Changes to an antibody Fv against a Pseudomonadaceae dehydratase

The target was a dehydratase from Pseudomonadaceae: MSAMPRTFDDLQVDDCLSLSRSISAADVALFAELCGDDNPLHMDDAFAAGTAFGRRVVHGMFSAALISAVHTRLTGPGFVYVGQNLSFKGPVHIGDTLSVEVRVAEKKAAKQVLVCESRVVNQNGVSVVEGRSALKALGAVSLDA

The starting antibody Fv was: VH: EVQLVESGGGLVQPGGSLRLSCAASGFSINDYSMHWVRQAPGKGLEWVGLIRPFSGNTIYDPKFQDRATISADNSKNTAYLQMNSLRAEDTAVYYCARGFLSRFDYWGQGTLVTVSS VL: DIQMTQSPSSLSASVGDRVTITCRASRDISNDLNWYQQKPGKAPKVLIYYTDRLQEGVPSRFSGSGSGTDYTLTISSLQPEDFATYYCLQSYEGPFTFGQGTKVEIK

Structure prediction before any mutation:
């Protein structure tokens, strides 16, 4: 479902969205093929069995990429990422259910930038990713002839 | 606007049961954690448990594990607390709250349950 | 289970005073510490989450600090509307647990 377009002025501090999804083995395989990260820690349970994780872990960047999708749903198509900080707080495994939580924390009117805080949490209430994002409004300035 | 409204409180005899509802509006409970917190008269806040309706996963304080059940009905956008084998010490205002970004950002007004003969 | 020890249990203060309330967790809670304010007959409301993040609409005289097991709520200049009971909550792992509360009373 497409998000409705919103302008910088339409978005307010505390606007928020939470969306949930399950993570499948097929999702991980597709992400690895797309980005080229085929580290056996993510792809091979026998390899991962020799690590502290015990079995494959989902790419941290895959979990973080879900934050981008929720941004699009919250803001609509008129914004672009211009920065992000992330902390990876715990492992994600195939079969986990993740909730992705995003809130507008600040509006920087001069630059037309939203600062959003975000958290990815699993089915057991454990944070797996935390972060902040900066999104710049497209077409935020009227140009005189 | 986000709103939570508890209902189902009232007078209950010892050994009885309660079933409380938390009707939510302004968001889908399916995408959040929903929590129950209670407060006995003149006492502090006590967390009872949560549900994450998307997965159906629940977590309880061990003190309530054997006699509490938290559930959700996504079609009614409502969370429920069922407690059995009630005692006088279960007299409290029961609140529901929405979990978001590791805190309870919205609370209902609470519903009073009195356990007395 | 993680136990939260909050102190003091109560305090008396005058308008304009700096007030400090502390919470100690029995284990490291990785900054997943909230502060709530409750007035009589009302539901609690969150003031601060993740140790030092101020909830929208909460005055800047409220601040939080801490790490590991030790956390602090500070009110820099107490106002008449700040007389209330304050609770900490760890939201790091279930079961989530509140401190016992601190009643801030007018002197």
């Amino acid at each position: 479902m497409s998000a409705m377009p919103r302008t910088f002025d339409d978005l307010q501090v505390d606007d928020c969205l939470s969306l949930s999804r399950s993570i499948s083995a097929a999702d991980v395989a597709l992400f690895a093929e797309l980005c080229g990260d085929d580290n056996p820690l993510h792809m091979d349970d026998a390899f991962a069995a020799g690590t502290a994780f015990g079995r494959r872990v989902v790419h941290g960047m895959f979990s973080a990429a879900l934050i981008s999708a929720v941004h699009t749903r919250l803001t609509g198509p008129g914004f672009v990422y211009v920065g992000q900080n992330l902390s990876f707080k715990g492992p994600v495994h195939i079969g986990d259910t993740l909730s992705v939580e995003v809130r507008v924390a600040e509006k920087k009117a001069a630059k037309q930038v939203l600062v959003c805080e975000s958290r990815v949490v699993n089915q057991n209430g454990v944070s797996v990713v935390e972060g902040r994002s900066a999104l710049k409004a497209l077409g935020a300035v009227s140009l005189d002839a | 606007e986000v709103q939570l409204v508890e209902s189902g409180g009232g007078l209950v005899q010892p050994g009885g049961s309660l079933r409380l509802s938390c009707a939510a509006s302004g968001f889908s409970i399916n995408d959040y954690s929903m929590h129950w917190v209670r407060q006995a008269p003149g006492k502090g806040l006590e967390w009872v448990g949560l549900i994450r309706p998307f997965s159906g996963n629940t977590i309880y304080d061990p003190k309530f594990q054997d006699r509490a059940t938290i559930s959700a009905d996504n079609s009614k956008n409502t969370a429920y607390l069922q407690m059995n084998s009630l005692r006088a010490e279960d007299t409290a205002v029961y609140y529901c709250a929405r979990g978001f970004l590791s805190r309870f950002d919205y609370w209902g007004q609470g519903t009073l349950v009195t356990v007395s003969s | 289970d993680i136990q939260m020890t909050q102190s003091p249990s109560s305090l008396s203060a005058s308008v304009g005073d700096r007030v400090t309330i502390t919470c100690r967790a029995s284990r490291d809670i990785s900054n997943d510490l909230n502060w709530y304010q409750q007035k009589p007959g009302k539901a609690p409301k969150v003031l601060i989450y993740y140790t030092d993040r101020l909830q929208e609409g909460v005055p800047s005289r409220f601040s939080g600090s801490g790490s590991g097991t030790d956390y602090t709520l500070t009110i820099s200049s107490l106002q008449p509307e700040d007389f209330a009971t304050y609770y900490c909550l760890q939201s790091y792992e279930g079961p989530f647990t509140f401190g016992q509360g601190t009643k801030v009373e007018i002197k």

All structures and binding effects described here were predicted by computation, and none was measured.

The first trial made the change H:Asp31Glu (H: and L: mark the binder's heavy and light chains, target residues have no prefix, and each chain is numbered sequentially). With it, the binder formed a stronger predicted interaction than the starting design. This CDR-H1 residue kept its packing against Ser18 and Leu19 and its hydrogen bonds to Ser18 and the Ser20 backbone. Glutamate also bonded to the Ser20 side chain, perhaps thanks to its longer reach. The variant became the current lead.

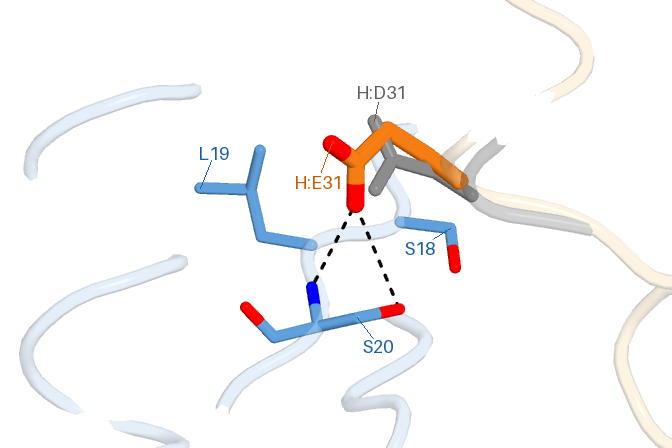
H:Asp31Glu beside Ser18, Leu19 and Ser20, with the old side chain gray, the new one orange and target residues blue. Each close-up shows one of several predicted models, with close polar atoms joined by dashes; the text follows the consensus of the predictions, so the two can differ.

In the second trial, L:Phe96Tyr tightened the modelled grip on the target. Phenylalanine had made no lasting contact from this CDR-L3 position, whereas tyrosine lay against Gly125 and hydrogen-bonded to its backbone and to Arg119. The added hydroxyl probably explained the gain. Elsewhere, H:Arg52 gained a salt bridge with Glu101, while H:Glu31 lost much of its contact. The change was carried forward.

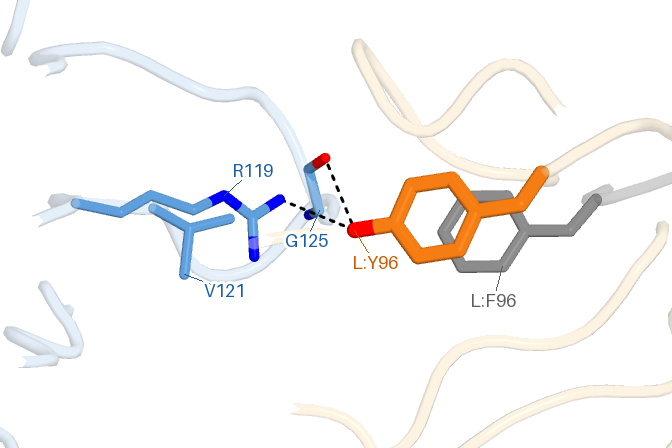
L:Phe96Tyr with target residues Arg119, Val121 and Gly125.

The third trial combined H:Glu31Asn/H:Leu101Ile, and the computed binding was tighter. Glutamate had by then held Ser18 only through its own backbone, but asparagine, whose amide can both donate and accept hydrogen bonds, engaged the backbones of Cys16 and Ser18 and touched Leu17. In CDR-H3, isoleucine kept leucine's contacts with Glu101, Arg103, Ser118 and Arg119 but left Glu117, and nearby H:Arg103 gained a salt bridge with Asp14. Neither change could be credited alone, and both entered the current lead.

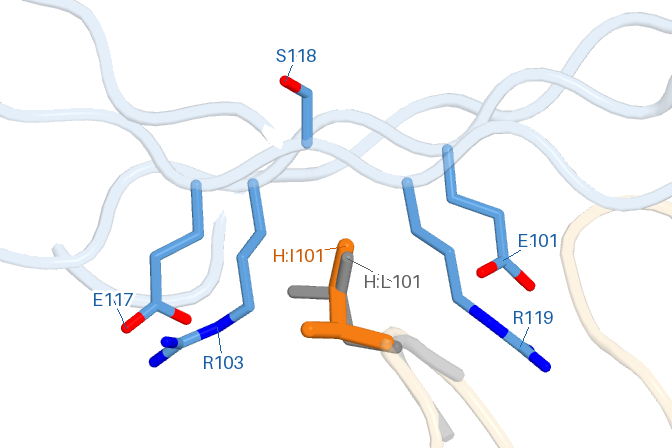
H:Leu101Ile with target residues Glu101, Arg103, Glu117, Ser118 and Arg119.

After L:Tyr92Met in the fourth trial, predicted binding moved neither up nor down appreciably. Methionine lost tyrosine's hydrogen bond to the Lys89 backbone, but preserved this CDR-L3 residue's packing against Lys89 and Ser127 and its main-chain bond with Ser127. The hydroxyl seemed dispensable here, and the current lead stood.

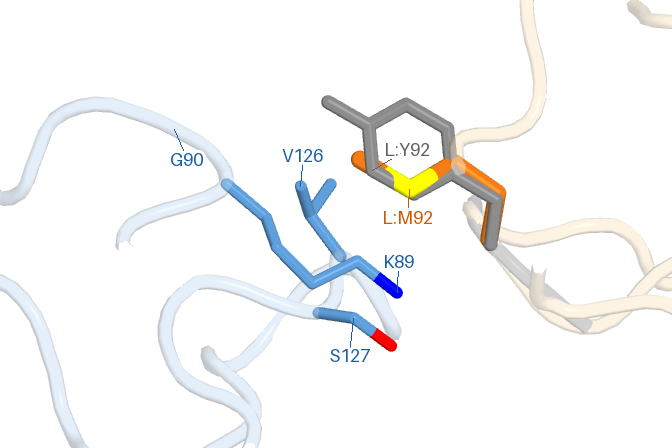
L:Tyr92Met with target residues Lys89, Gly90, Val126 and Ser127.

The fifth trial introduced H:Asn30Arg/L:Tyr96Phe, which, per the model, probably impaired recognition of the target. Neither residue at H:30 made steady contact. Restoring phenylalanine at L:96 removed the hydrogen bonds to Arg119 and Gly125 and left the ring only grazing Gly125. Given the second trial, this was the likelier cause, although the arginine was not tested alone. The pair was dropped.

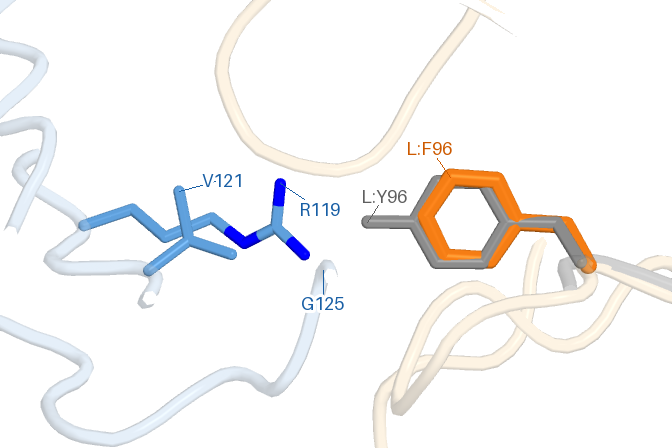
L:Tyr96Phe with target residues Arg119, Val121 and Gly125.

The sixth trial, L:Tyr96Trp, was a predicted regression from the current lead. Tryptophan made neither of tyrosine's hydrogen bonds and scarcely reached Gly125. The backbone bond between L:Gly94 and Asn124 also disappeared, as did the salt bridge from H:Arg103 to Asp14. A larger ring apparently could not replace a well-placed hydroxyl, so tyrosine stayed.

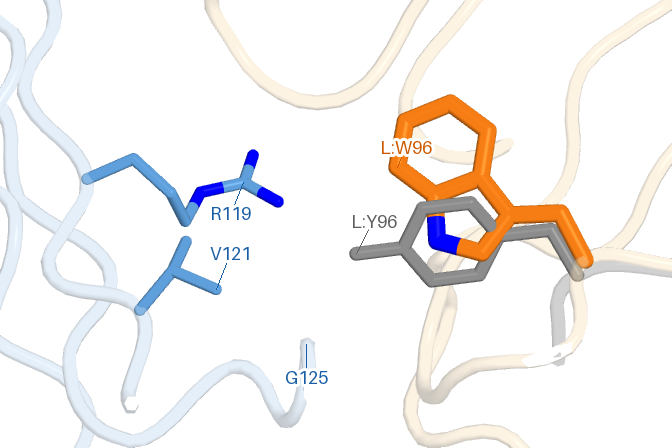
L:Tyr96Trp with target residues Arg119, Val121 and Gly125.

Carrying H:Gly99Ile in the seventh trial, the binder formed a far weaker predicted interaction than the current lead. This CDR-H3 glycine had only brushed Glu101, and the variant could not be placed reliably on the target, so its contacts were unknown. A branched side chain may have crowded the loop or prevented a backbone shape that glycine allows. Glycine was retained.

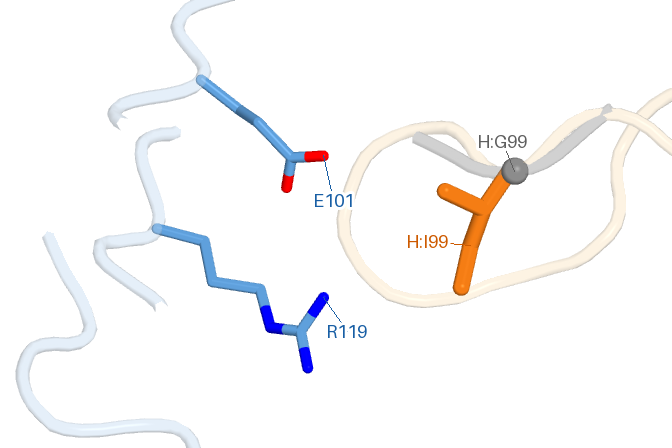
H:Gly99Ile laid onto the earlier design's pose, with target residues Glu101 and Arg119.

In the eighth trial, the modelled grip of the L:Ser30Leu variant neither tightened nor loosened noticeably. This CDR-L1 residue bonded to Lys89 through its backbone, which leucine could do as well as serine. Leucine added packing against that lysine without evident benefit and was not adopted.

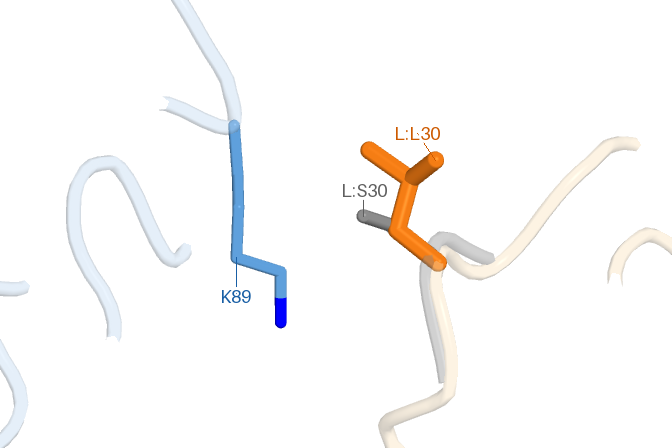
L:Ser30Leu with target residue Lys89.

For L:Tyr50Ser, the ninth trial, the computed binding was weaker. The CDR-L2 tyrosine had rested against Glu130, whereas the much smaller serine made no stable contact. Contacts also shifted in CDR-H3, where H:Phe100 left Ser18 and H:Arg103 swapped Asp14 for Glu117 as its salt-bridge partner. The ring may have helped seat the binder, and it was kept.

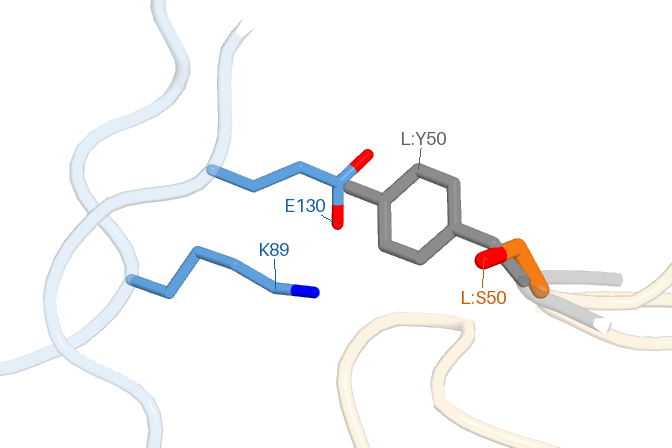
L:Tyr50Ser with target residues Lys89 and Glu130.

After H:Asn31Ser/L:Asp32Phe in the tenth trial, predicted binding moved downward from the current lead. Serine gave up asparagine's side-chain bonds, holding Ser18 only through its own backbone. In CDR-L1, phenylalanine packed against Lys89, Arg119, Ser127 and Glu130, but sacrificed aspartate's salt bridge with Lys89 and hydrogen bond to Ser127. The lost polar contacts seemingly outweighed both the new packing and the removal of a negative charge near Glu130. The two effects could not be separated, and neither change was kept.

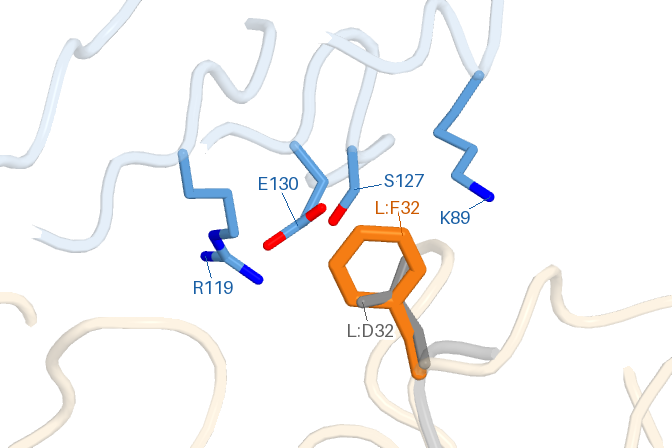
L:Asp32Phe with target residues Lys89, Arg119, Ser127 and Glu130.

The eleventh trial tested L:Tyr92His, which, per the model, probably left recognition intact. Histidine lost tyrosine's packing and its bond to Lys89, retaining only the main-chain bond with Ser127. As with methionine, this suggested that the side chain mattered little here. The current lead was unchanged.

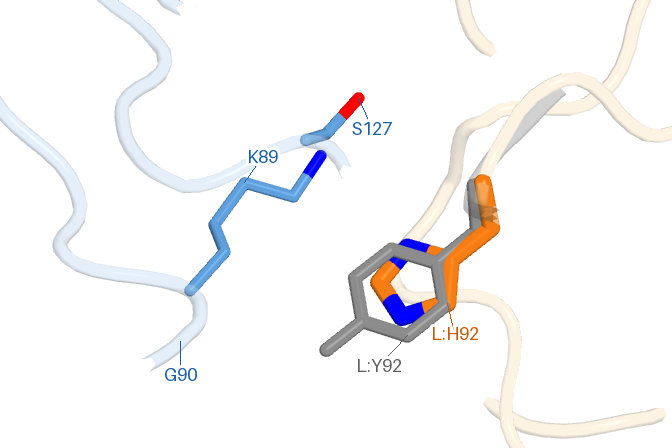
L:Tyr92His with target residues Lys89, Gly90 and Ser127.

The twelfth trial, H:Tyr32Arg, was a computed step back from the current lead. Arginine kept this CDR-H1 position's contact with Cys16 and added a salt bridge to Asp14 and a hydrogen bond to its backbone. However, it brought positive charge near the target's Arg103, and H:Asn31 lost its bond to Cys16. Those costs may have exceeded the gains, and the change was discarded.

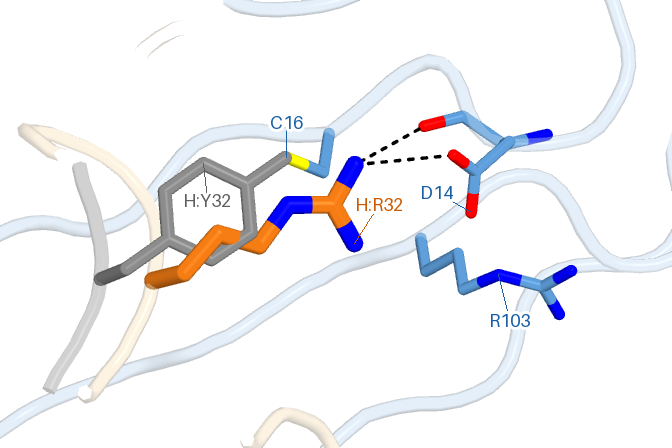
H:Tyr32Arg with target residues Asp14, Cys16 and Arg103.

Carrying H:Phe54Leu in the thirteenth trial, the binder formed a predicted interaction that roughly matched that of the current lead. Both side chains lay against Leu19 and Ser20, so this CDR-H2 contact did not appear to require an aromatic ring. Phenylalanine remained.

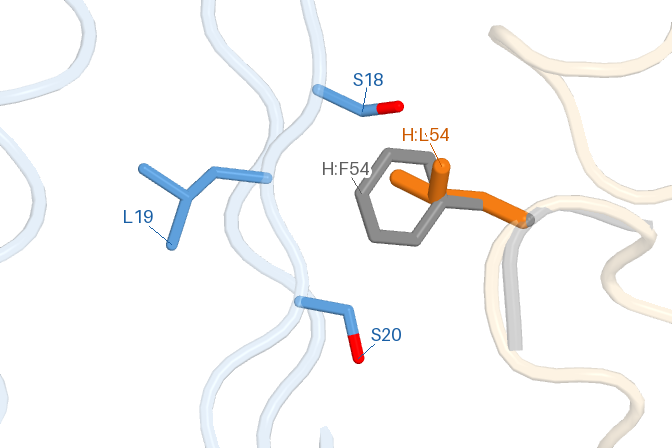
H:Phe54Leu with target residues Ser18, Leu19 and Ser20.

In the fourteenth trial, the modelled grip of the H:Arg103Leu/L:Ser30Phe variant loosened greatly. Previously, H:Arg103 had paired with Asp14 and lain against the target's Arg103, while the L:Ser30 backbone had bonded to Lys89. No trustworthy arrangement emerged for the variant, so its contacts could not explain the drop. Leucine's inability to form a salt bridge was one possible cause, but phenylalanine could also have contributed. Both were rejected.

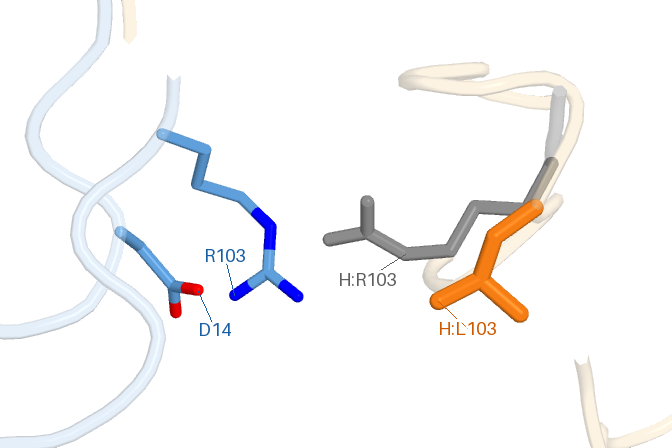
H:Arg103Leu with target residues Asp14 and Arg103.

The best design overall came from the third trial. It differed from the start by H:Asp31Asn/H:Leu101Ile/L:Phe96Tyr and was predicted to bind far better, with a confidently modelled interface: VH: EVQLVESGGGLVQPGGSLRLSCAASGFSINNYSMHWVRQAPGKGLEWVGLIRPFSGNTIYDPKFQDRATISADNSKNTAYLQMNSLRAEDTAVYYCARGFISRFDYWGQGTLVTVSS VL: DIQMTQSPSSLSASVGDRVTITCRASRDISNDLNWYQQKPGKAPKVLIYYTDRLQEGVPSRFSGSGSGTDYTLTISSLQPEDFATYYCLQSYEGPYTFGQGTKVEIK

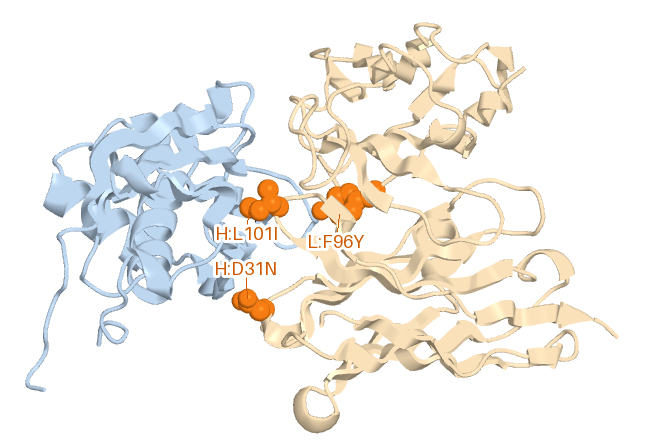
The final complex, with the target pale blue, the binder pale orange and the side chains that differ from the start as orange spheres.

Against this target, the predictions favored polar groups that reached exposed backbone and charged side chains. The clearest case was tyrosine at L:96, bonding to Arg119 and Gly125. Asparagine at H:31, along the Cys16 to Ser18 strand, and isoleucine at H:101, against Glu101 and Arg119, were favored as a pair. The predictions also supported keeping glycine at H:99 and tyrosines at H:32 and L:50, and, less certainly, the salt bridges from H:Arg103 to Asp14 and from L:Asp32 to Lys89. H:Phe100 packed broadly but was never varied, while L:92, H:54 and L:30 tolerated the single changes tried. The predictions argued against bulk at H:99, a ring without the hydroxyl at L:96, a small residue at L:50, positive charge at H:32 and, tentatively, trading salt bridges for hydrophobic side chains.